# Editing a nanobody against a phage tail assembly protein

The target is a phage tail assembly protein, possibly just one domain of it: MVQVRVHETPSAVAESPVKSDQVRDASGRVITLRELDPVQESRLTVAVGPEMAINVMYMNMYAFPAAAVADIDGEEYPLPQNPKQIEGMLAILGKSGLKAISASLRARAKDEDDEATATAAKN

The starting nanobody, numbered sequentially rather than by an antibody scheme: QVQLVESGGGLVQAGGSLRLSCAASGSSVSNFIVGWYRQAPGKERELVAAILIDGSTSYADSVKGRFTISRDNAKNTVYLQMNSLKPEDTAVYYCNFLDTSSPGGYYNAKEYWGKGTPVTVSS

Predicted structure:
């Protein structure tokens, strides 16, 4: 008899809560996200080069998600300094990691827009 | 409102030169990443040259050594100097200005496109 996965759905065995700067991907990894300041964003555009930096889809789908990774399950990662390091991080993340990060980054960008709008209206 | 006006296209014999201009109004060209794209009939639009805010440049392999992108802040204009033109350079050329300075950065990036200027290179 093939072993049935009796405990995959029993009781909602809760994963540990994640902090506000963390996401959990579908494979269960806890990814800690860094927030890039303007200097770090500038360094990223230089690292990818002008051809890629003008490509909004590449930047939003790949470069920024890769650059956002500070830590995965306790292992730290620096800001990527070239396209090879970006590809390396994308390989580590896979679809599950990338999906979780992209959703968080999209929400973060919306919050910045909402905050700027609220400030302008208040002035 | 950012507006872009392209000029400098036309008919030229193979081996000749043209200088395309993209004059901007409504904002300084120095605030944008700028690209020149081209689209030949039946083909996808392709990036030909790009210039970052810091002035660094890149070129498609097919035009390296023949084309030069440059920026003149005093005239608020970006140029594409095209030398040693070939029949395969025949296309409509477009300038593209990318603004990533809005809240949310690249997620909320704004692109501005010129209407295009046709270039025909006869053999």
């Amino acid at each position: 008899m093939v072993q049935v996965r009796v405990h995959e759905t029993p009781s909602a065995v809760a994963e540990s809560p994640v902090k506000s700067d963390q996401v959990r991907d579908a494979s269960g990894r806890v990814i800690t996200l860094r927030e890039l300041d303007p200097v770090q964003e500038s360094r990223l555009t230089v690292a990818v080069g002008p051809e890629m930096a003008i490509n909004v889809m590449y930047m939003n789908m790949y470069a920024f998600p890769a650059a956002a990774v500070a830590d995965i399950d306790g292992e730290e990662y620096p800001l990527p300094q070239n396209p090879k390091q970006i590809e390396g991080m994308l390989a580590i993340l896979g679809k599950s990691g990338l999906k979780a990060i992209s959703a968080s980054l999209r929400a973060r960008a919306k919050d910045e827009d909402d905050e700027a709008t609220a400030t302008a209206a208040k002035n | 409102q950012v507006q872009l006006v392209e000029s400098g296209g036309g008919l030229v014999q193979a081996g000749g030169s043209l200088r395309l201009s993209c004059a901007a109004s409504g904002s300084s060209v120095s605030n944008f990443i700028v690209g020149w794209y081209r689209q030949a009939p039946g083909k996808e639009r392709e990036l030909v040259a790009a210039i970052l805010i810091d002035g660094s440049t890149s070129y498609a392999d097919s035009v390296k050594g023949r084309f030069t992108i440059s920026r003149d802040n005093a005239k608020n204009t970006v140029y594409l100097q095209m030398n040693s033109l070939k029949p395969e350079d025949t296309a409509v050329y477009y300038c593209n200005f990318l603004d990533t300075s809005s809240p949310g950065g690249y997620y909320n990036a704004k692109e501005y496109w010129g209407k295009g200027t046709p270039v025909t290179v006869s053999s």

All structures and binding outcomes here were computed, not measured.

## 1. L98F and N108L

In CDR3, L98 rested against the target's I54 and V56, while N108 grazed its A109 and D113. The double mutant was predicted to bind far worse and was dropped. It had no reliable docking position, so the contacts offered no explanation, though phenylalanine may have been too bulky.

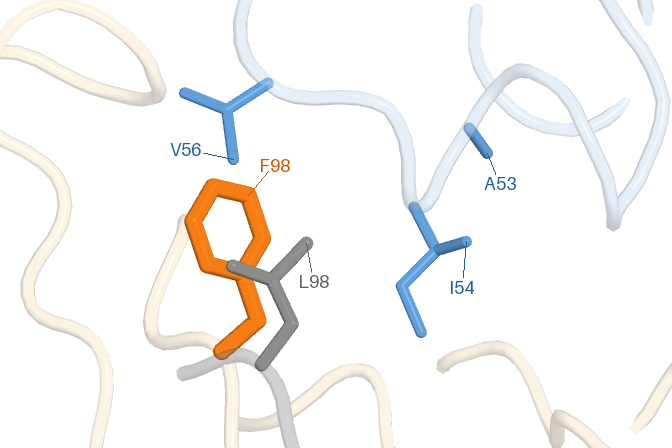
L98F beside target A53, I54 and V56, with the old side chain gray, the new one orange and target residues blue. Throughout, dashed lines are the polar contacts of just the one model drawn; a bond that most other predictions lack is treated as absent in the text.

## 2. V34D and T57V

V34 in CDR1 only brushed the target's I54, as T57 in CDR2 did its P50. The edits made for a worse predicted binder and were discarded. Both contacts stayed marginal. Position 34 usually faces a nanobody's core, where aspartate's charge could be costly.

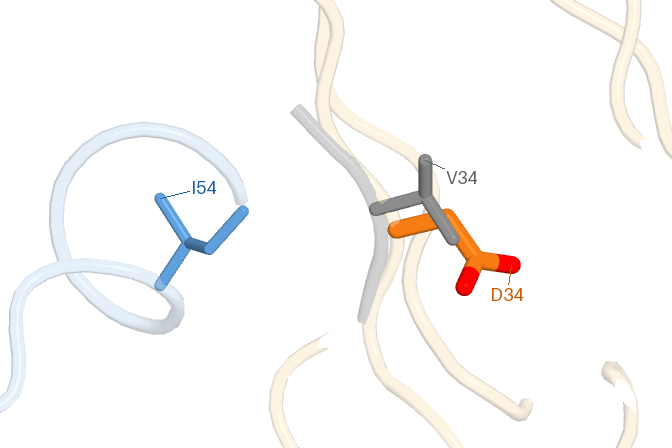
V34D near target I54.

## 3. L52I and Y59S

In CDR2, L52 lay against the target's P50, and Y59 had no consistent contact. Introducing these edits raised predicted binding, and the mutant became the parent sequence. I52 reached the target's T45 and V46 as well as P50, although the binder's Y106 lost T45. Isoleucine's branching may have suited this helical patch, but S59, despite making no steady contact, could also have contributed.

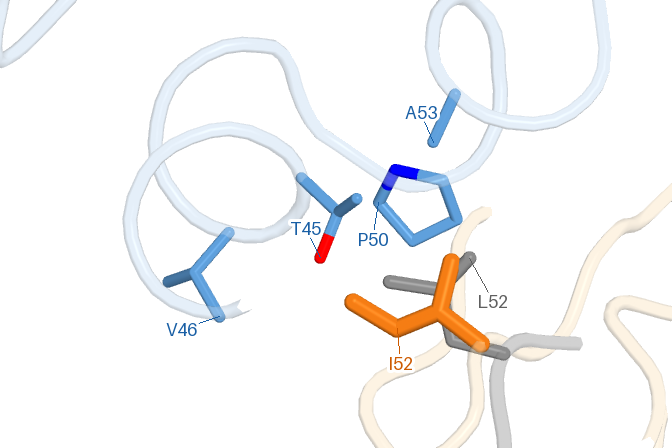
L52I with target T45, V46, P50 and A53.

## 4. I52L and S58Y

I52 covered the target's T45, V46 and P50, and S58, also in CDR2, met P50. The computed effect on binding was unfavorable, so the parent sequence stayed. L52 traded the target's V46 for A53, and Y58 lay on P50 and E51. The binder's I33 lost A53 and its A50 lost P50, suggesting that the surrounding fit had been disturbed.

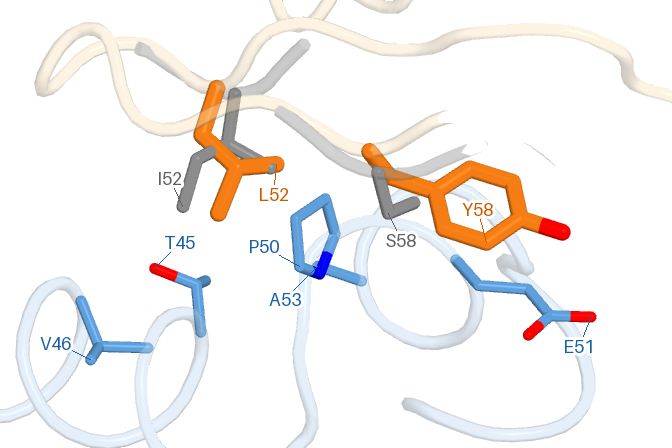
I52L and S58Y with target T45, V46, P50, E51 and A53.

## 5. S56T and S58G

In CDR2, S56 skimmed the target's P50, while S58 sat against it. Of the parent sequence and the mutant, the better predicted binder was the mutant, which was carried forward. T56 now pressed on P50, and G58 only grazed P50 and E51. Threonine's extra methyl may have supplied nonpolar contact while glycine made room.

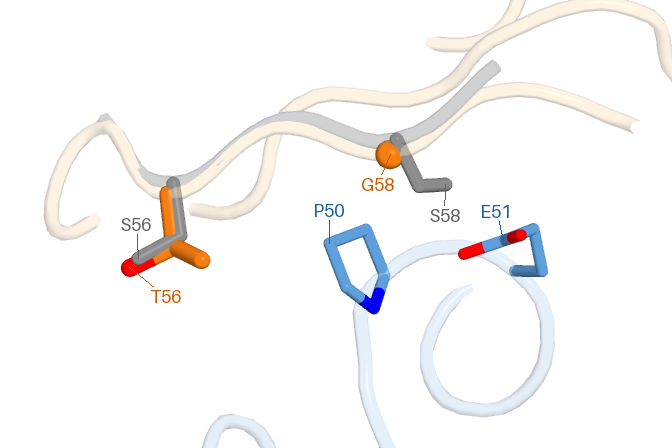
S56T and S58G near target P50 and E51.

## 6. I51W and E111W

I51 in CDR2 had slight contact with the target's P50, as did E111 in CDR3 with its V56. In the model, these edits left the binder far worse at binding, and neither was kept. W111 gained firmer contact with V56, while W51 had no steady partner. That hardly explained the drop, but a large ring at the typically inward-facing position 51 may have strained CDR2.

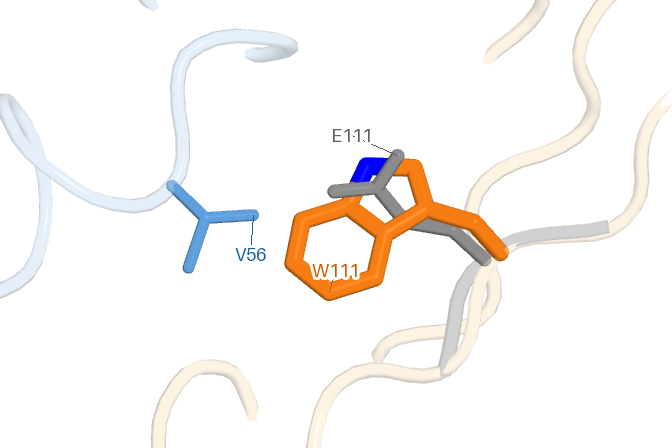
E111W beside target V56.

## 7. D54S and Y107W

D54 in CDR2 brushed the target's V46, and Y107 in CDR3 lay against its N60 and A109. This mutant was predicted to bind about the same, so the parent sequence was retained. S54 remained peripheral, while W107 kept A109 and exchanged N60 for R106. The site apparently had room for a larger aromatic ring.

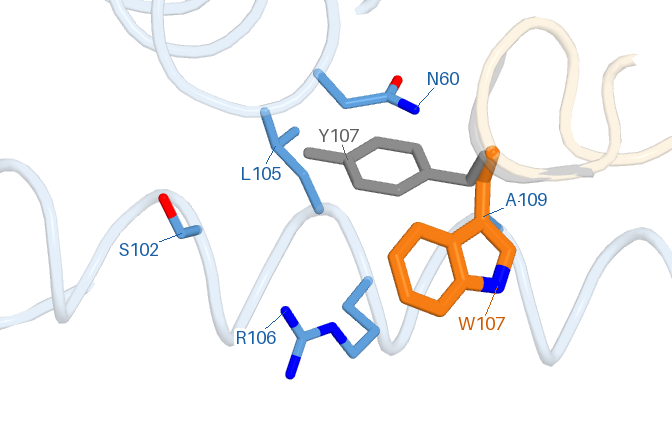
Y107W with target N60, S102, L105, R106 and A109.

## 8. G58A and L98F

G58 skimmed the target's P50 and E51, and L98 contacted its I54 and V56. The pair made for a much worse predicted binder and was rejected. No dependable complex emerged. Both L98F mutants had ended this way, casting suspicion on phenylalanine, though it was never tested alone.

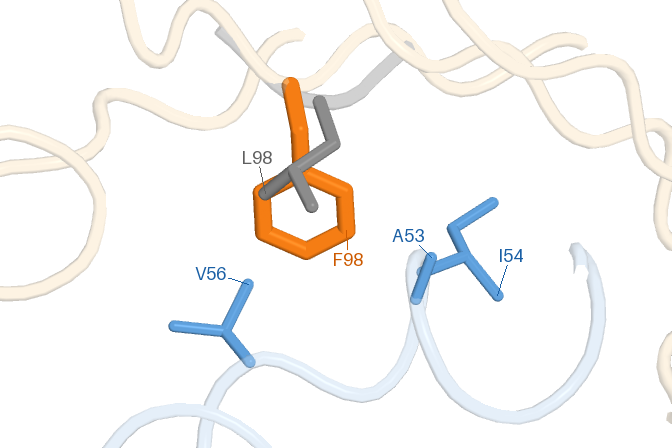
L98F near target A53, I54 and V56.

## 9. G104L and Y106H

In CDR3, G104's backbone hydrogen-bonded to the target's E112. Y106 nestled against the target's V56, M59 and F64, hydrogen-bonded to the backbone of A53, and used its own backbone to bond to N60. Introducing the edits sharply lowered predicted binding, and they were dropped. The binder's placement became uncertain. Histidine may have filled the nonpolar site poorly, or leucine may have restricted the loop.

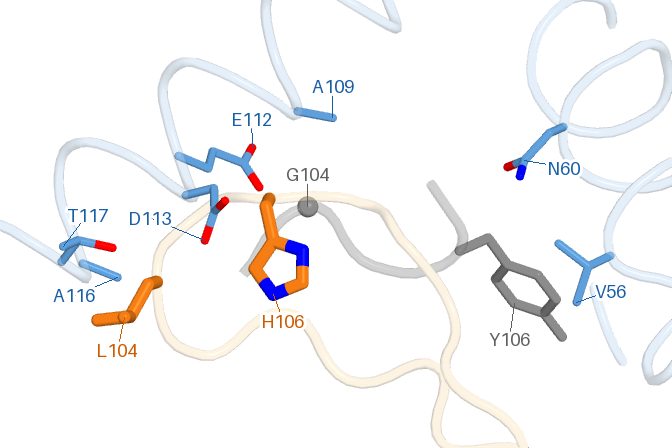
G104L and Y106H overlaid on the parent sequence's pose, with target V56, N60, A109, E112, D113 and A116.

## 10. L98I and Y107N

L98 touched the target's I54 and V56, and Y107 its N60 and A109. The predicted effect was unfavorable, leaving the parent sequence in place. I98 kept only V56, and N107 hardly reached either partner. The binder's A50 gained the target's I54, but P103 and G104 lost their hold on the helix bearing E112 and A116. Losing the ring plausibly loosened CDR3.

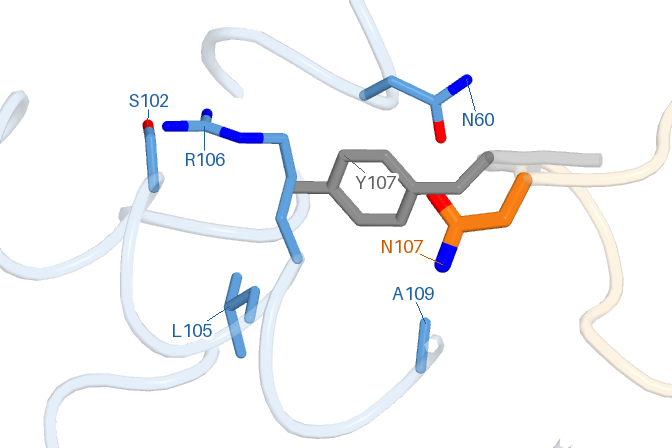
Y107N with target N60, S102, L105, R106 and A109.

## 11. I33L and G58F

I33 in CDR1 rested on the target's A53 and I54, while G58 grazed its P50 and E51. Of the two designs, the parent sequence was the better predicted binder and stayed. L33 kept the same partners and F58 settled onto P50 and E51, but framework residue L47 lost the target's I54. The added ring may have held the framework away.

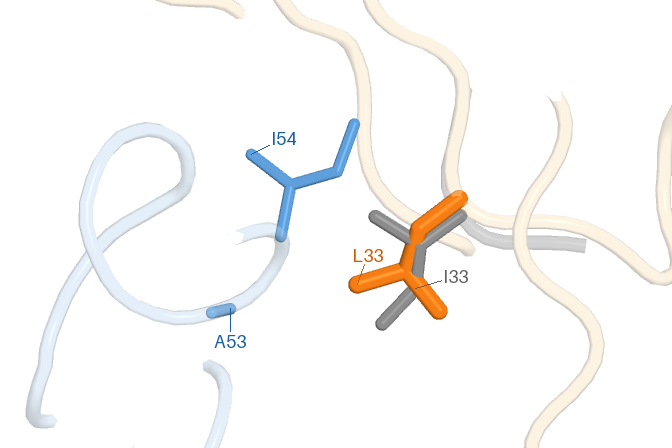
I33L beside target A53 and I54.

## 12. G104A and Y106S

G104 bonded to the target's E112, and Y106 engaged its A53, V56, M59, N60 and F64. These edits left the modelled binder far worse at binding and were discarded. The nanobody shifted: S106 hydrogen-bonded to E112, A104 grazed the target's E35, and P103 and Y107 lost the target's A116 and A109, respectively. New contacts elsewhere did not compensate. Serine was probably too small to replace the tyrosine anchor.

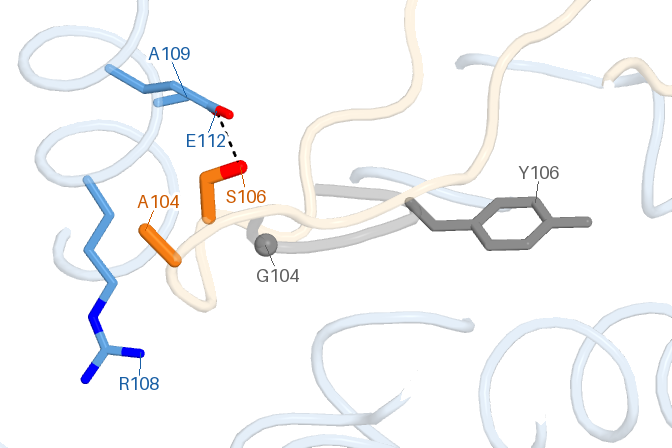
G104A and Y106S near target R108, A109 and E112, with the old binder overlaid on the mutant's pose.

## 13. G35L and G58R

G35 in CDR1 lightly touched the target's I54, as G58 did its P50 and E51. This mutant was predicted to bind far worse and was set aside. Without a trustworthy docked structure the cause was unclear, though either large side chain could have crowded the interface.

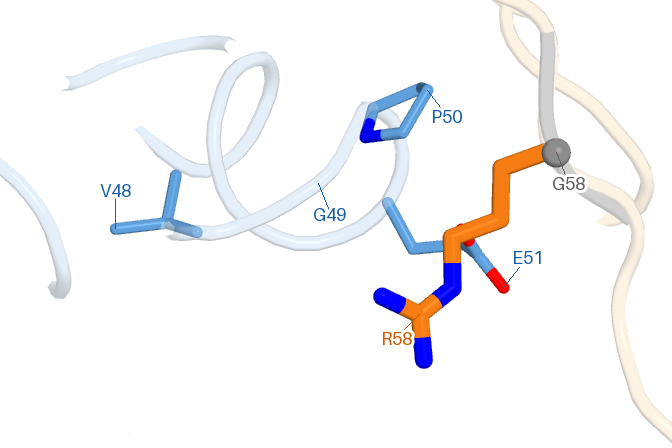
G58R overlaid on the parent sequence's pose, with target V48, G49, P50 and E51.

## 14. S59Y and G104R

S59 brushed the target's E51, and G104 made its backbone bond to E112. The edits made for a worse predicted binder and were not kept. Y59 remained marginal, while R104 contacted the target's A109 and formed salt bridges with E112 and D113. Those contacts did not explain the decline. Exposed salt bridges often contribute little, and losing glycine's flexibility or restoring tyrosine may have cost more.

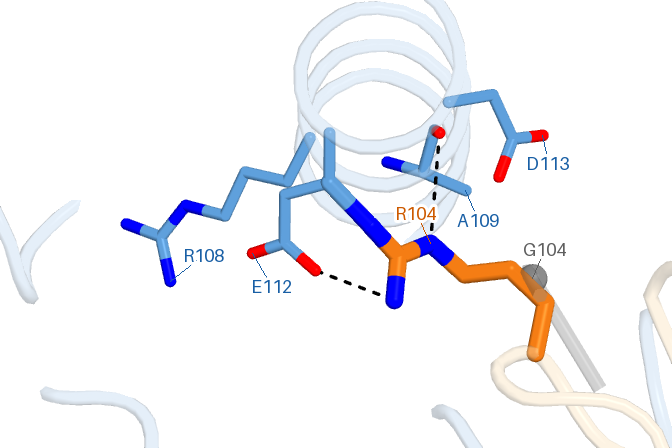
G104R with target R108, A109, E112 and D113.

## 15. G58S and S59Y

G58 skimmed the target's P50 and E51, and S59 its E51. Restoring the starting residues lowered predicted binding, so the parent sequence stood. S58 contacted P50 and hydrogen-bonded to E51's backbone, while Y59 had no steady contact. However, the binder's L47 lost the target's I54 and P103 lost E112, so local gains may have come at the expense of the overall fit.

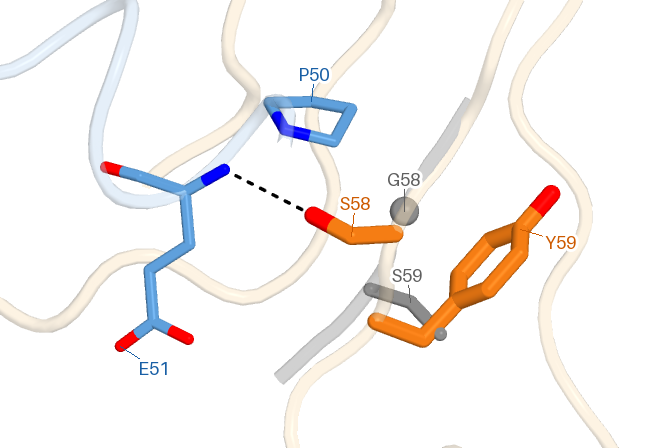
G58S and S59Y near target P50 and E51.

## 16. D54E and Y107F

D54 only just reached the target's V46, and Y107 lay against its N60 and A109. The computed effect was favorable, and this mutant became the parent sequence. The longer E54 rested on V46, while F107 added the target's L105 and R106 to its earlier partners. Without the hydroxyl, the ring may have sat more snugly against that helix, although either edit could account for the gain.

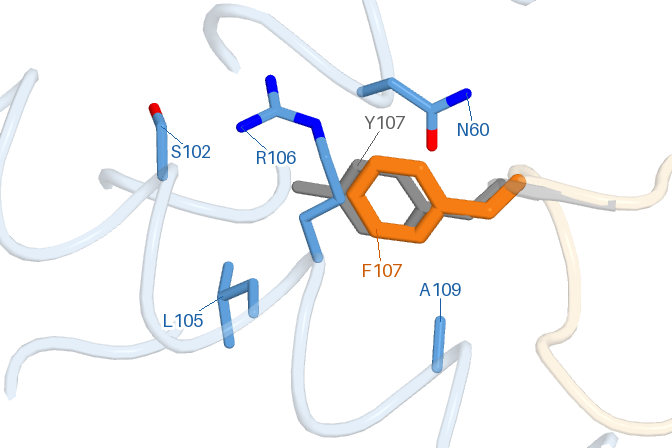
Y107F with target N60, S102, L105, R106 and A109.

## 17. T56V and G58I

T56 pressed on the target's P50, and G58 grazed P50 and E51. Of the two designs, the parent sequence was by far the better predicted binder and was kept. The mutant could not be placed reliably. Since valine resembles threonine in shape, added bulk at 58 seemed the likelier cause.

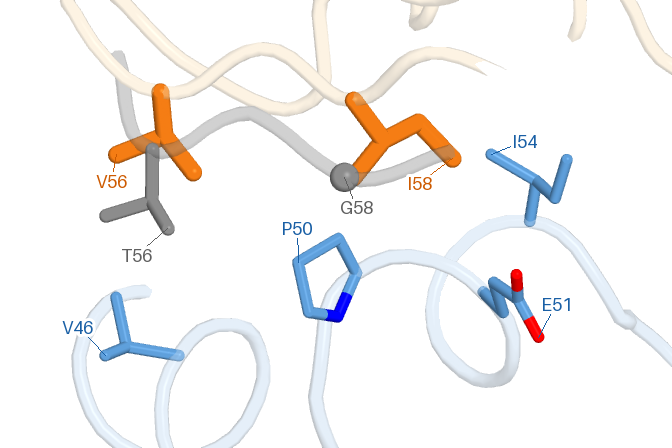
T56V and G58I with target V46, P50, E51 and I54.

## What the predictions favor

The best design was mutant 16, carrying L52I, D54E, S56T, S58G, Y59S and Y107F. It had a confidently modelled interface and was predicted to bind far better than the start.

Its sequence: QVQLVESGGGLVQAGGSLRLSCAASGSSVSNFIVGWYRQAPGKERELVAAIIIEGTTGSADSVKGRFTISRDNAKNTVYLQMNSLKPEDTAVYYCNFLDTSSPGGYFNAKEYWGKGTPVTVSS

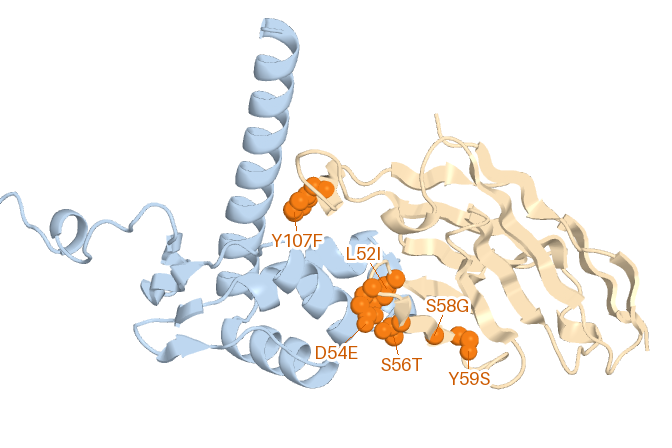
The final complex, with the target pale blue, the binder pale orange and side chains differing from the start as orange spheres.

The predictions favored largely nonpolar contact with the target's helices, though paired edits left individual contributions uncertain. In CDR3, that meant tyrosine at 106 against the target's V56, M59 and F64, phenylalanine at 107 against its L105 and R106, and leucine at 98 against its I54 and V56. P103 and a flexible G104 held the helix around the target's E112.

Elsewhere, the binder's I33 and L47 covered the target's I54. In CDR2, the preferred set was isoleucine at 52, glutamate at 54 and threonine at 56 over the target's T45, V46 and P50, with glycine at 58 and serine at 59.

The predictions argued against replacing the binder's G58, G104 or Y106, altering L98, or removing the ring at 107. Charge at 34 and bulk at 35 or 51 were also suspect. Extra salt bridges or hydrogen bonds did not guarantee better predicted binding.